# Editing a minibinder against a ribonuclease P protein

Target, the ribonuclease P protein component from Cyclobacterium (possibly one domain of it): MRNCKFSKDERLHSKKSIKELFDKGSSFFLYPFKVICLDQEAAAENQILVSVSKRKLRKAVHRNYIKRRVKEAYRLNKFLLEEPGVTKKLIALVYVSQELMGYHKIEPKVKKILQKIPKAKFPKNE

Starting minibinder, 66 residues: SAKEEFNRGLEELFRRAVEFLEERFGIELNFAFEPDEEISVEDALEAFLDMVKDLFKEVIRLLEQQ

The site centres on a target strand running from Ser26 to Leu30, with the aromatic rings of Phe28, Phe29 and neighbouring Tyr31 set among lysines and an arginine. The binder lays its own short strand alongside, joining backbone to backbone, while its second helix and loops supply hydrophobic and acidic side chains.

All structures and binding effects described here come from prediction, not experiment. Each trial edits the template, meaning the best design so far.

## Trial 1: p.Asp36Gln and p.Asp43Leu

These edits have a large negative predicted effect. In the template, loop residue Asp36 rests against target Tyr31 and pairs with target Lys109, while Asp43 in the second helix pairs with target Lys56. Both replacements remove negative charge facing a positive surface, a plausible cost, but the variant cannot be placed reliably enough to check.

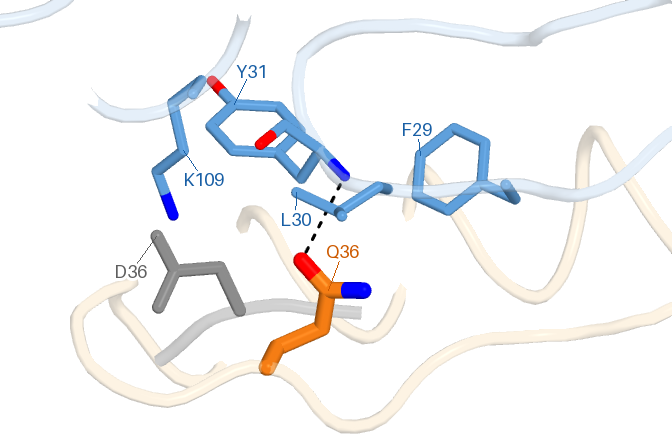
The p.Asp36Gln edit near target Tyr31 and Lys109, with the old side chain gray, the new one orange and target residues blue. Throughout, dashed lines are the polar contacts of just the one model drawn; some don't hold up in repeat predictions, and the text doesn't count them.

## Trial 2: p.Leu21Tyr and p.Asn30Ala

The predicted effect is positive, and both edits enter the template. Loop residue Asn30 lies against target Lys121 and hydrogen-bonds to its backbone; Ala30 contacts target Phe122 instead. A methyl group may suit that aromatic neighbour better than an amide does. Position 21, in the first helix, makes no lasting target contact either way, though it could contribute indirectly.

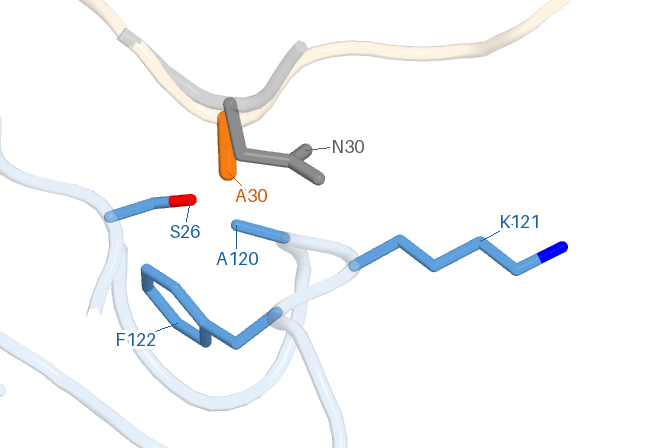
The p.Asn30Ala edit beside target Lys121 and Phe122.

## Trial 3: p.Ala30Val and p.Asp36Glu

For this pair the prediction is negative, so the template stays. Val30 still contacts target Phe122. Glu36 keeps target Tyr31 and Lys109 and adds a salt bridge to Lys112, while binder Asp50 settles against target Lys34. These contacts do not explain the decline: an extra salt bridge is no guarantee of improvement.

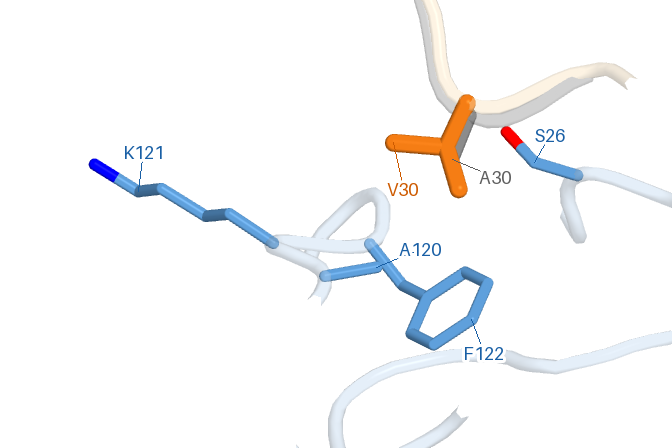
The p.Ala30Val edit near target Lys121 and Phe122.

## Trial 4: p.Phe31Ala and p.Ala32Ser

Together these have a positive predicted effect and are carried forward. In the loop, Phe31 leans on target Ser26, whereas Ala31 only grazes target Ser27 and Phe28. On the strand, Ser32 preserves the backbone pairing with target Phe29 and adds a hydrogen bond to target Lys116.

Binder Glu58 now contacts and hydrogen-bonds to target Ser26, perhaps using space the ring vacates, and binder Glu34 meets target Leu30. Either edit could be responsible for the gain.

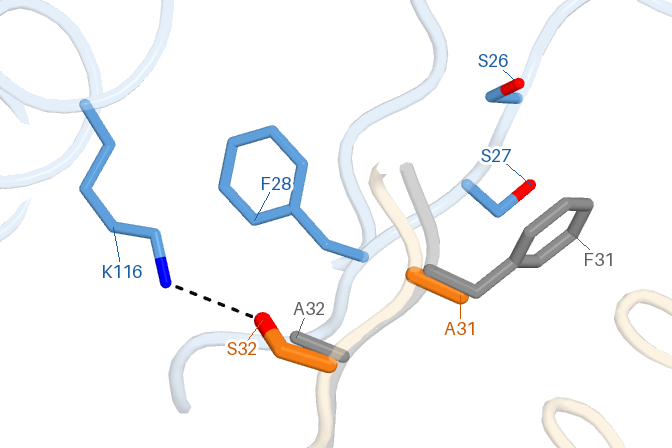
The p.Phe31Ala and p.Ala32Ser edits with target Ser26, Ser27, Phe28 and Lys116.

## Trial 5: p.Ser32Asn and p.Glu46Gln

The predicted effect is negative. Asn32 keeps the backbone pairing but loses serine's hydrogen bond to target Lys116. In the second helix, Glu46 forms salt bridges with target Arg55 and Lys56, which neutral Gln46 reduces to hydrogen bonds. Either loss could matter, and neither edit is kept.

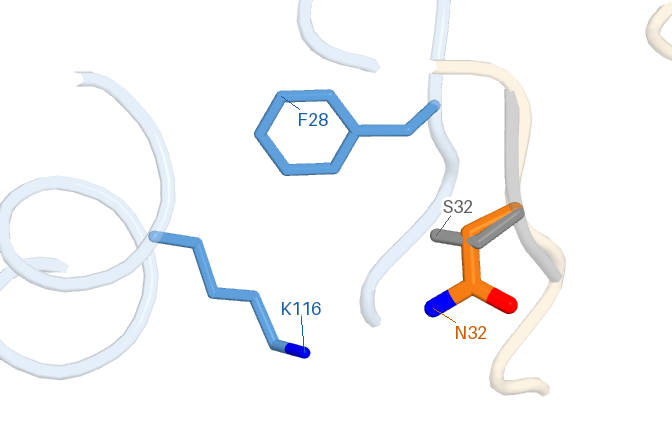
The p.Ser32Asn edit near target Phe28 and Lys116.

## Trial 6: p.Ile39Met and p.Met51Val

Here the predicted effect is neutral, leaving the template in place. Loop residue Met39 covers target Phe29 and Tyr31, as isoleucine does. In the second helix, Met51 reaches target Ser27, Phe28, Phe29 and Lys34, while shorter Val51 only brushes the rings.

Binder Asp50 moves against target Lys34, and binder Glu38 loses both its salt bridge to target Lys105 and its unfavourable proximity to target Glu99. Gains and losses may cancel.

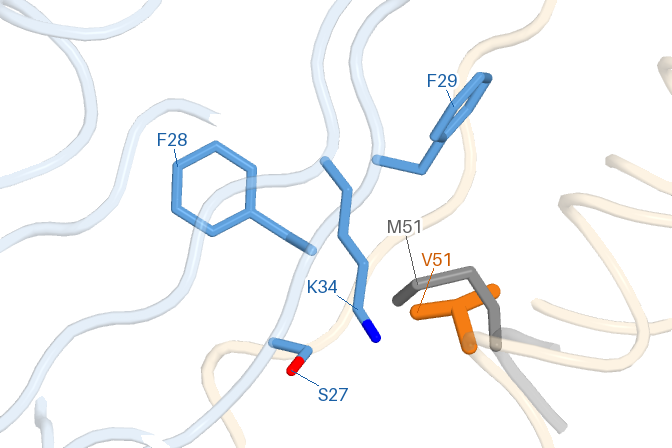
The p.Met51Val edit with target Ser27, Phe28, Phe29 and Lys34.

## Trial 7: p.Glu12Asp and p.Glu42Ala

The prediction is essentially unchanged, and the edits are dropped. Position 12 in the first helix and position 42 in the second have no persistent target contact before or after, which probably explains the tolerance.

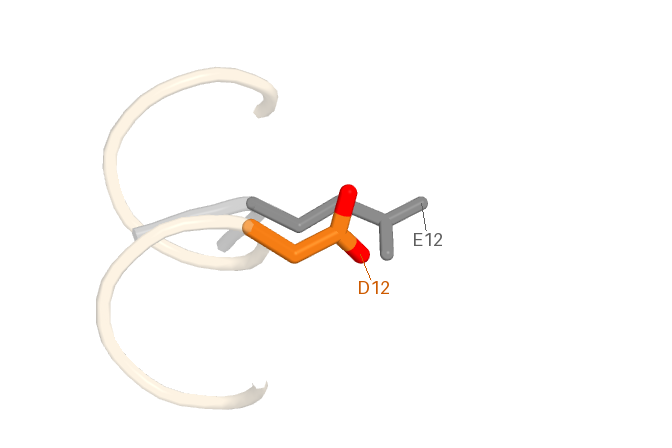
The p.Glu12Asp edit, with no target residue close enough to be drawn.

## Trial 8: p.Glu46Asp and p.Met51Tyr

A strongly negative predicted effect follows, with no dependable binding arrangement. Asp46 retains the charge but has less reach toward target Arg55 and Lys56. Tyr51 puts a rigid ring where flexible methionine fits against target Phe28 and Phe29. Crowding or overstretched salt bridges are possible causes.

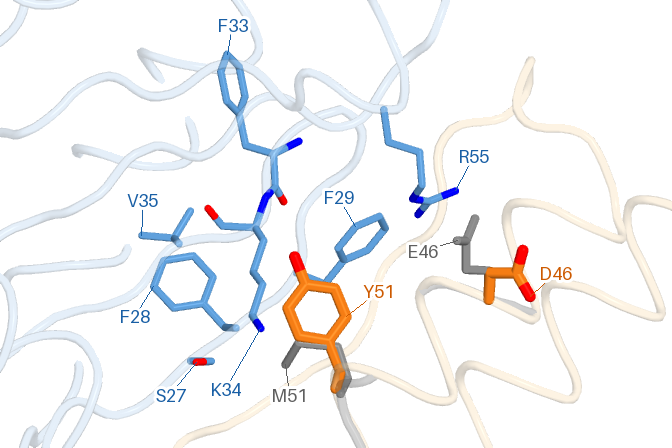
The p.Met51Tyr and p.Glu46Asp edits laid onto the template's pose, near target Phe28, Phe29, Lys34 and Arg55.

## Trial 9: p.Glu28Trp and p.Pro35Tyr

These loop edits are strongly negative in the prediction. Trp28 lies against target Lys121, as Glu28 does. Pro35 lightly touches target Phe29 and Tyr31, and Tyr35 skims only Tyr31, so the rings find no new partners.

Nearby, binder Asp36 gains a salt bridge to target Lys112 but leaves Tyr31, and binder Glu38 separates from target Lys105 and Glu99. This suggests a disturbed loop.

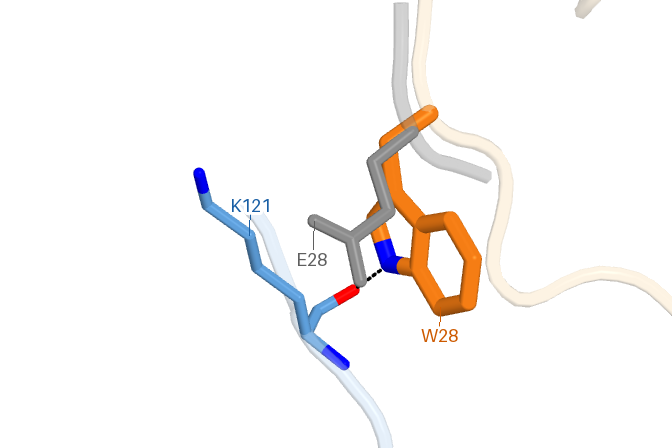
The p.Glu28Trp edit beside target Lys121.

## Trial 10: p.Ser32Thr and p.Asp36Phe

The predicted effect is negative and large. Thr32 loses serine's bonds to target Phe29 and Lys116, keeping only glancing contacts. Phe36 gives up target Tyr31 and the Lys109 salt bridge to lie against Phe29.

Binder Glu34 also loses its backbone bond to target Tyr31, binder Glu38 its salt bridge, and binder Glu58 its packing against target Ser26. Although binder Asp50 gains contact with target Lys34, the strand pairing appears to be coming apart.

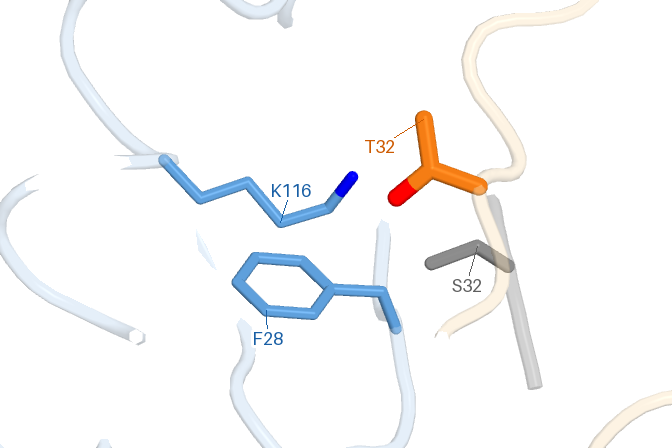
The p.Ser32Thr edit near target Phe28 and Lys116.

## Trial 11: p.Glu34Gly and p.Arg61Phe

This combination has a sharply negative predicted effect and no trustworthy placement. The template's Glu34 pairs through its backbone with target Phe29 and Tyr31, contacts Leu30 and forms a salt bridge with Lys116. Glycine removes the side chain and may loosen the strand. In the second helix, Arg61 lies against target Lys24 and hydrogen-bonds to the backbone of Asp23 and Lys24, bonds a phenyl ring cannot make.

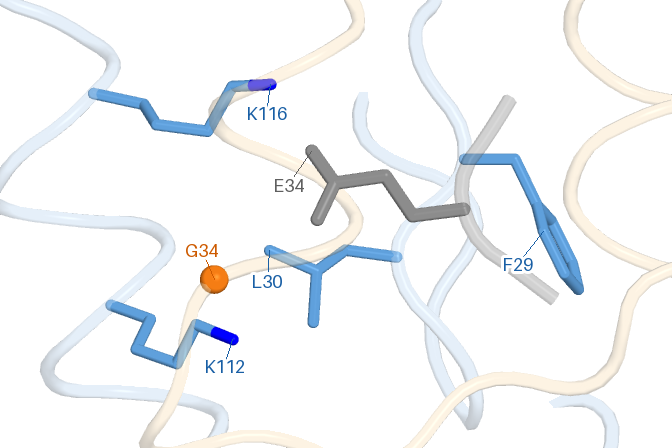
The p.Glu34Gly edit laid onto the template's pose, with target Phe29, Leu30, Lys112 and Lys116.

## Trial 12: p.Ser32Leu and p.Glu46Gln

The predicted effect is strongly negative, and the variant's position on the target is uncertain. Trial 5 shares Gln46 and suffers less, so the additional damage traces to leucine in place of asparagine at position 32. A bulky nonpolar side chain cannot hydrogen-bond to target Lys116 and may crowd the paired strands.

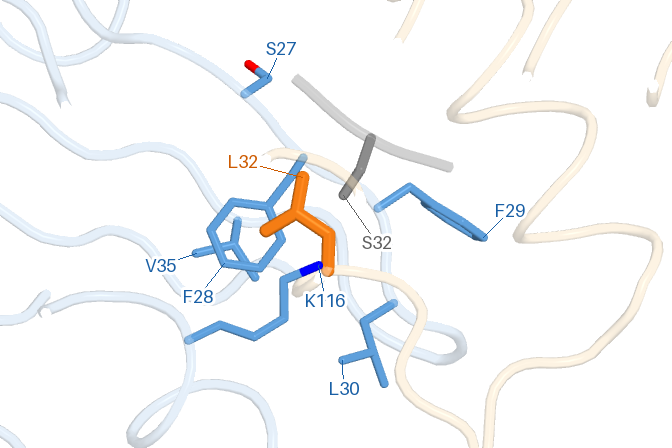
The p.Ser32Leu edit laid onto the template's pose, near target Phe28, Phe29 and Lys116.

## Trial 13: p.Ser32Met and p.Glu58Thr

Modelling gives a large negative effect, without a reliable complex. Met32 replaces the hydroxyl that bonds to target Lys116 with a long nonpolar chain. In the second helix, Thr58 may be too short to keep glutamate's hydrogen bond to target Ser26. Their contributions cannot be separated.

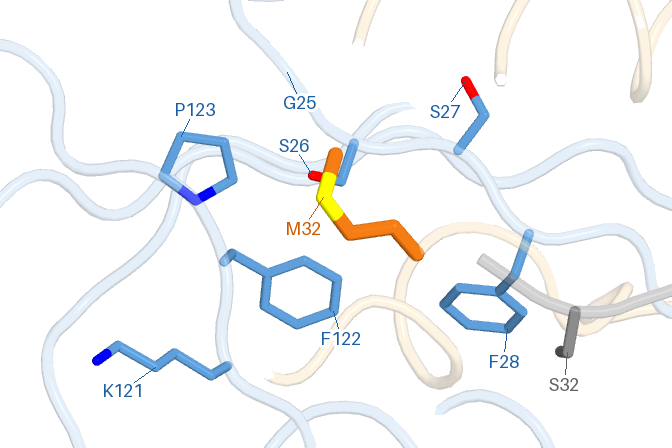
The p.Ser32Met edit laid onto the template's pose, near target Ser26, Phe28 and Phe122.

## Trial 14: p.Phe33Trp and p.Asp54Asn

The pair's predicted effect is heavily negative. On the strand, Trp33 contacts target Phe29 just as Phe33 does. In the second helix, Asp54 hydrogen-bonds to target Ser27 and pairs with Lys34, whereas Asn54 hardly reaches either. The lost bonds may contribute, but so may the larger ring, by displacing its neighbours.

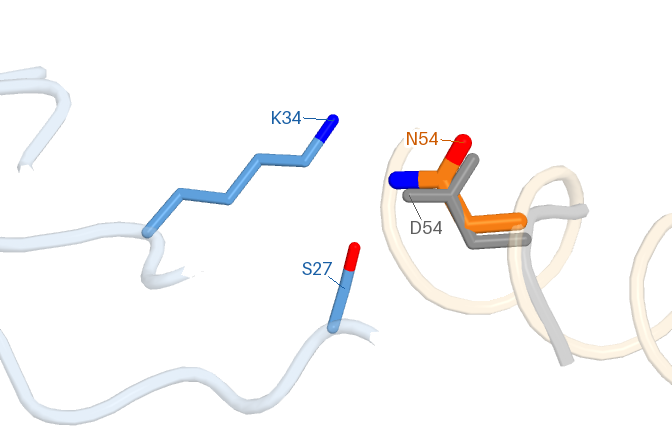
The p.Asp54Asn edit with target Ser27 and Lys34.

## Trial 15: p.Asn7Leu and p.Pro35Val

The predicted effect is positive, and the template takes both edits. Val35 sits against target Phe29 and Tyr31, which proline only grazes; a compact hydrophobic side chain plausibly suits these rings. Position 7, in the first helix, has no stable target contact, although leucine might help the fold.

The gain comes even though binder Glu34 loses its salt bridge to target Lys116, Asp36 its contact with target Tyr31, and Ile39 its contact with target Phe29.

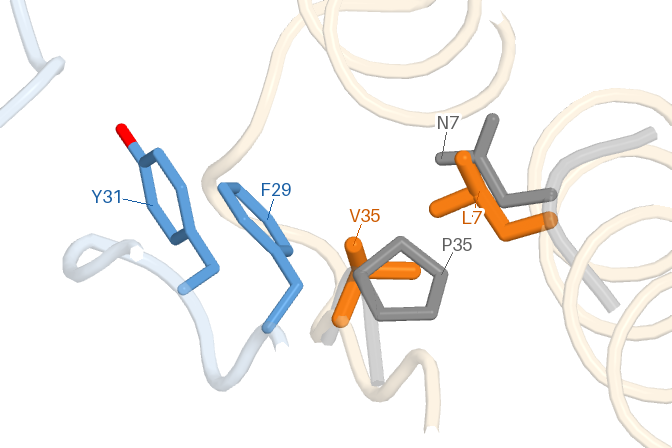
The p.Pro35Val and p.Asn7Leu edits, with target Phe29 and Tyr31.

## Trial 16: p.Phe33Gln and p.Asp36Leu

A large negative effect is predicted, and no convincing placement emerges. Gln33 removes the ring that meets target Phe29, and Leu36 removes the charge that pairs with target Lys109. Each substitutes chemistry that seems less suited to its partner.

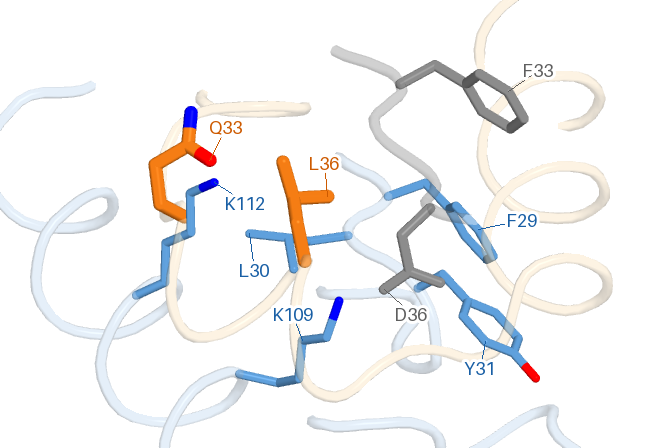
The p.Phe33Gln and p.Asp36Leu edits laid onto the template's pose, near target Phe29, Tyr31 and Lys109.

## Trial 17: p.Glu34Asp and p.Asp43Asn

The predicted effect is negligible, so the template stands. Asp34 keeps the backbone pairing and the contact with target Leu30, but lacks glutamate's salt bridge, which in this template goes to target Lys112. Asn43 turns the salt bridge with target Lys56 into a hydrogen bond. Neither charge pair looks essential while the other contacts hold.

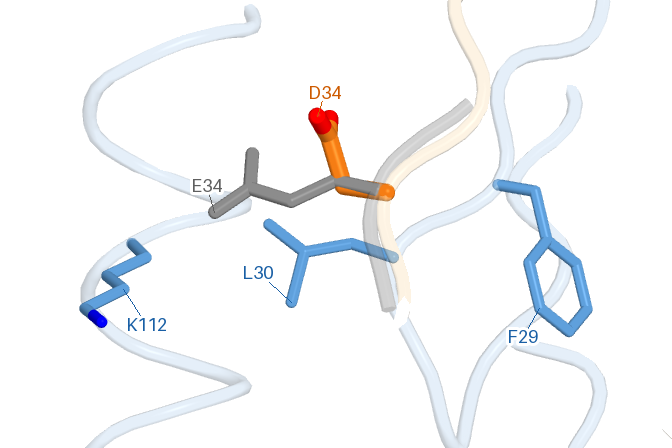
The p.Glu34Asp edit with target Phe29, Leu30 and Lys112.

## Trial 18: p.Glu4Arg and p.Asp54Ser

These edits are neutral in the prediction and are not retained. Position 4, in the first helix, has no lasting target contact either way. Ser54 gives up the bond to target Ser27 and holds target Lys34 through a hydrogen bond instead of a salt bridge. Charge at position 54 therefore seems dispensable, so its loss alone is unlikely to explain trial 14.

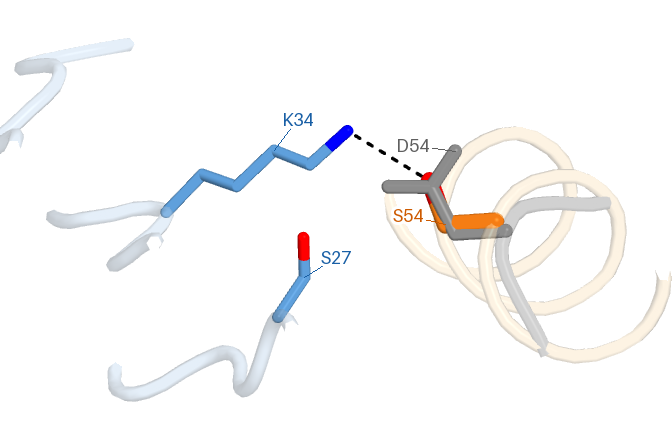
The p.Asp54Ser edit with target Ser27 and Lys34.

## The resulting design

The best design overall comes from trial 15 and carries p.Asn7Leu, p.Leu21Tyr, p.Asn30Ala, p.Phe31Ala, p.Ala32Ser and p.Pro35Val. Its predicted binding is far better than that of the starting design, and its interface is modelled with confidence.

Final sequence: SAKEEFLRGLEELFRRAVEFYEERFGIELAASFEVDEEISVEDALEAFLDMVKDLFKEVIRLLEQQ

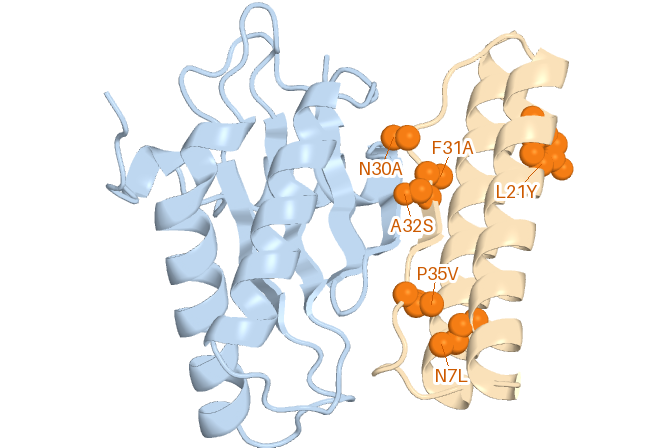
The whole final complex, with the target pale blue, the binder pale orange and side chains that differ from the start as orange spheres.

## What this target wants from a binder

The predictions favor an intact binder strand at positions 32 to 34, paired with the backbone of target Phe29 and Tyr31. They favor small residues leading into it: Ala30 against target Phe122, Ala31, and Ser32 bonding to target Lys116. Binder Phe33, Val35, Ile39, Ala47 and Met51 provide hydrophobic cover for the target's aromatic rings.

Around that core, the favored design meets positive charges with acids: binder Asp36 with target Lys109, Glu46 with target Arg55 and Lys56, and Asp50 and Asp54 with target Lys34. Small polar substitutes appear tolerated at positions 43 and 54 when a hydrogen bond survives. Further along the helix, binder Glu58 bonds to target Ser26, and Arg61 to the target backbone at Asp23 and Gly25.

The predictions argue against anything larger than serine at position 32, loss of the acid at 36, glycine at 34, replacing Phe33, and tyrosine at 35 or 51. Because every trial changes two residues, these cautions are inferences, best supported at positions 32 and 36, where several different replacements all accompany a predicted decline.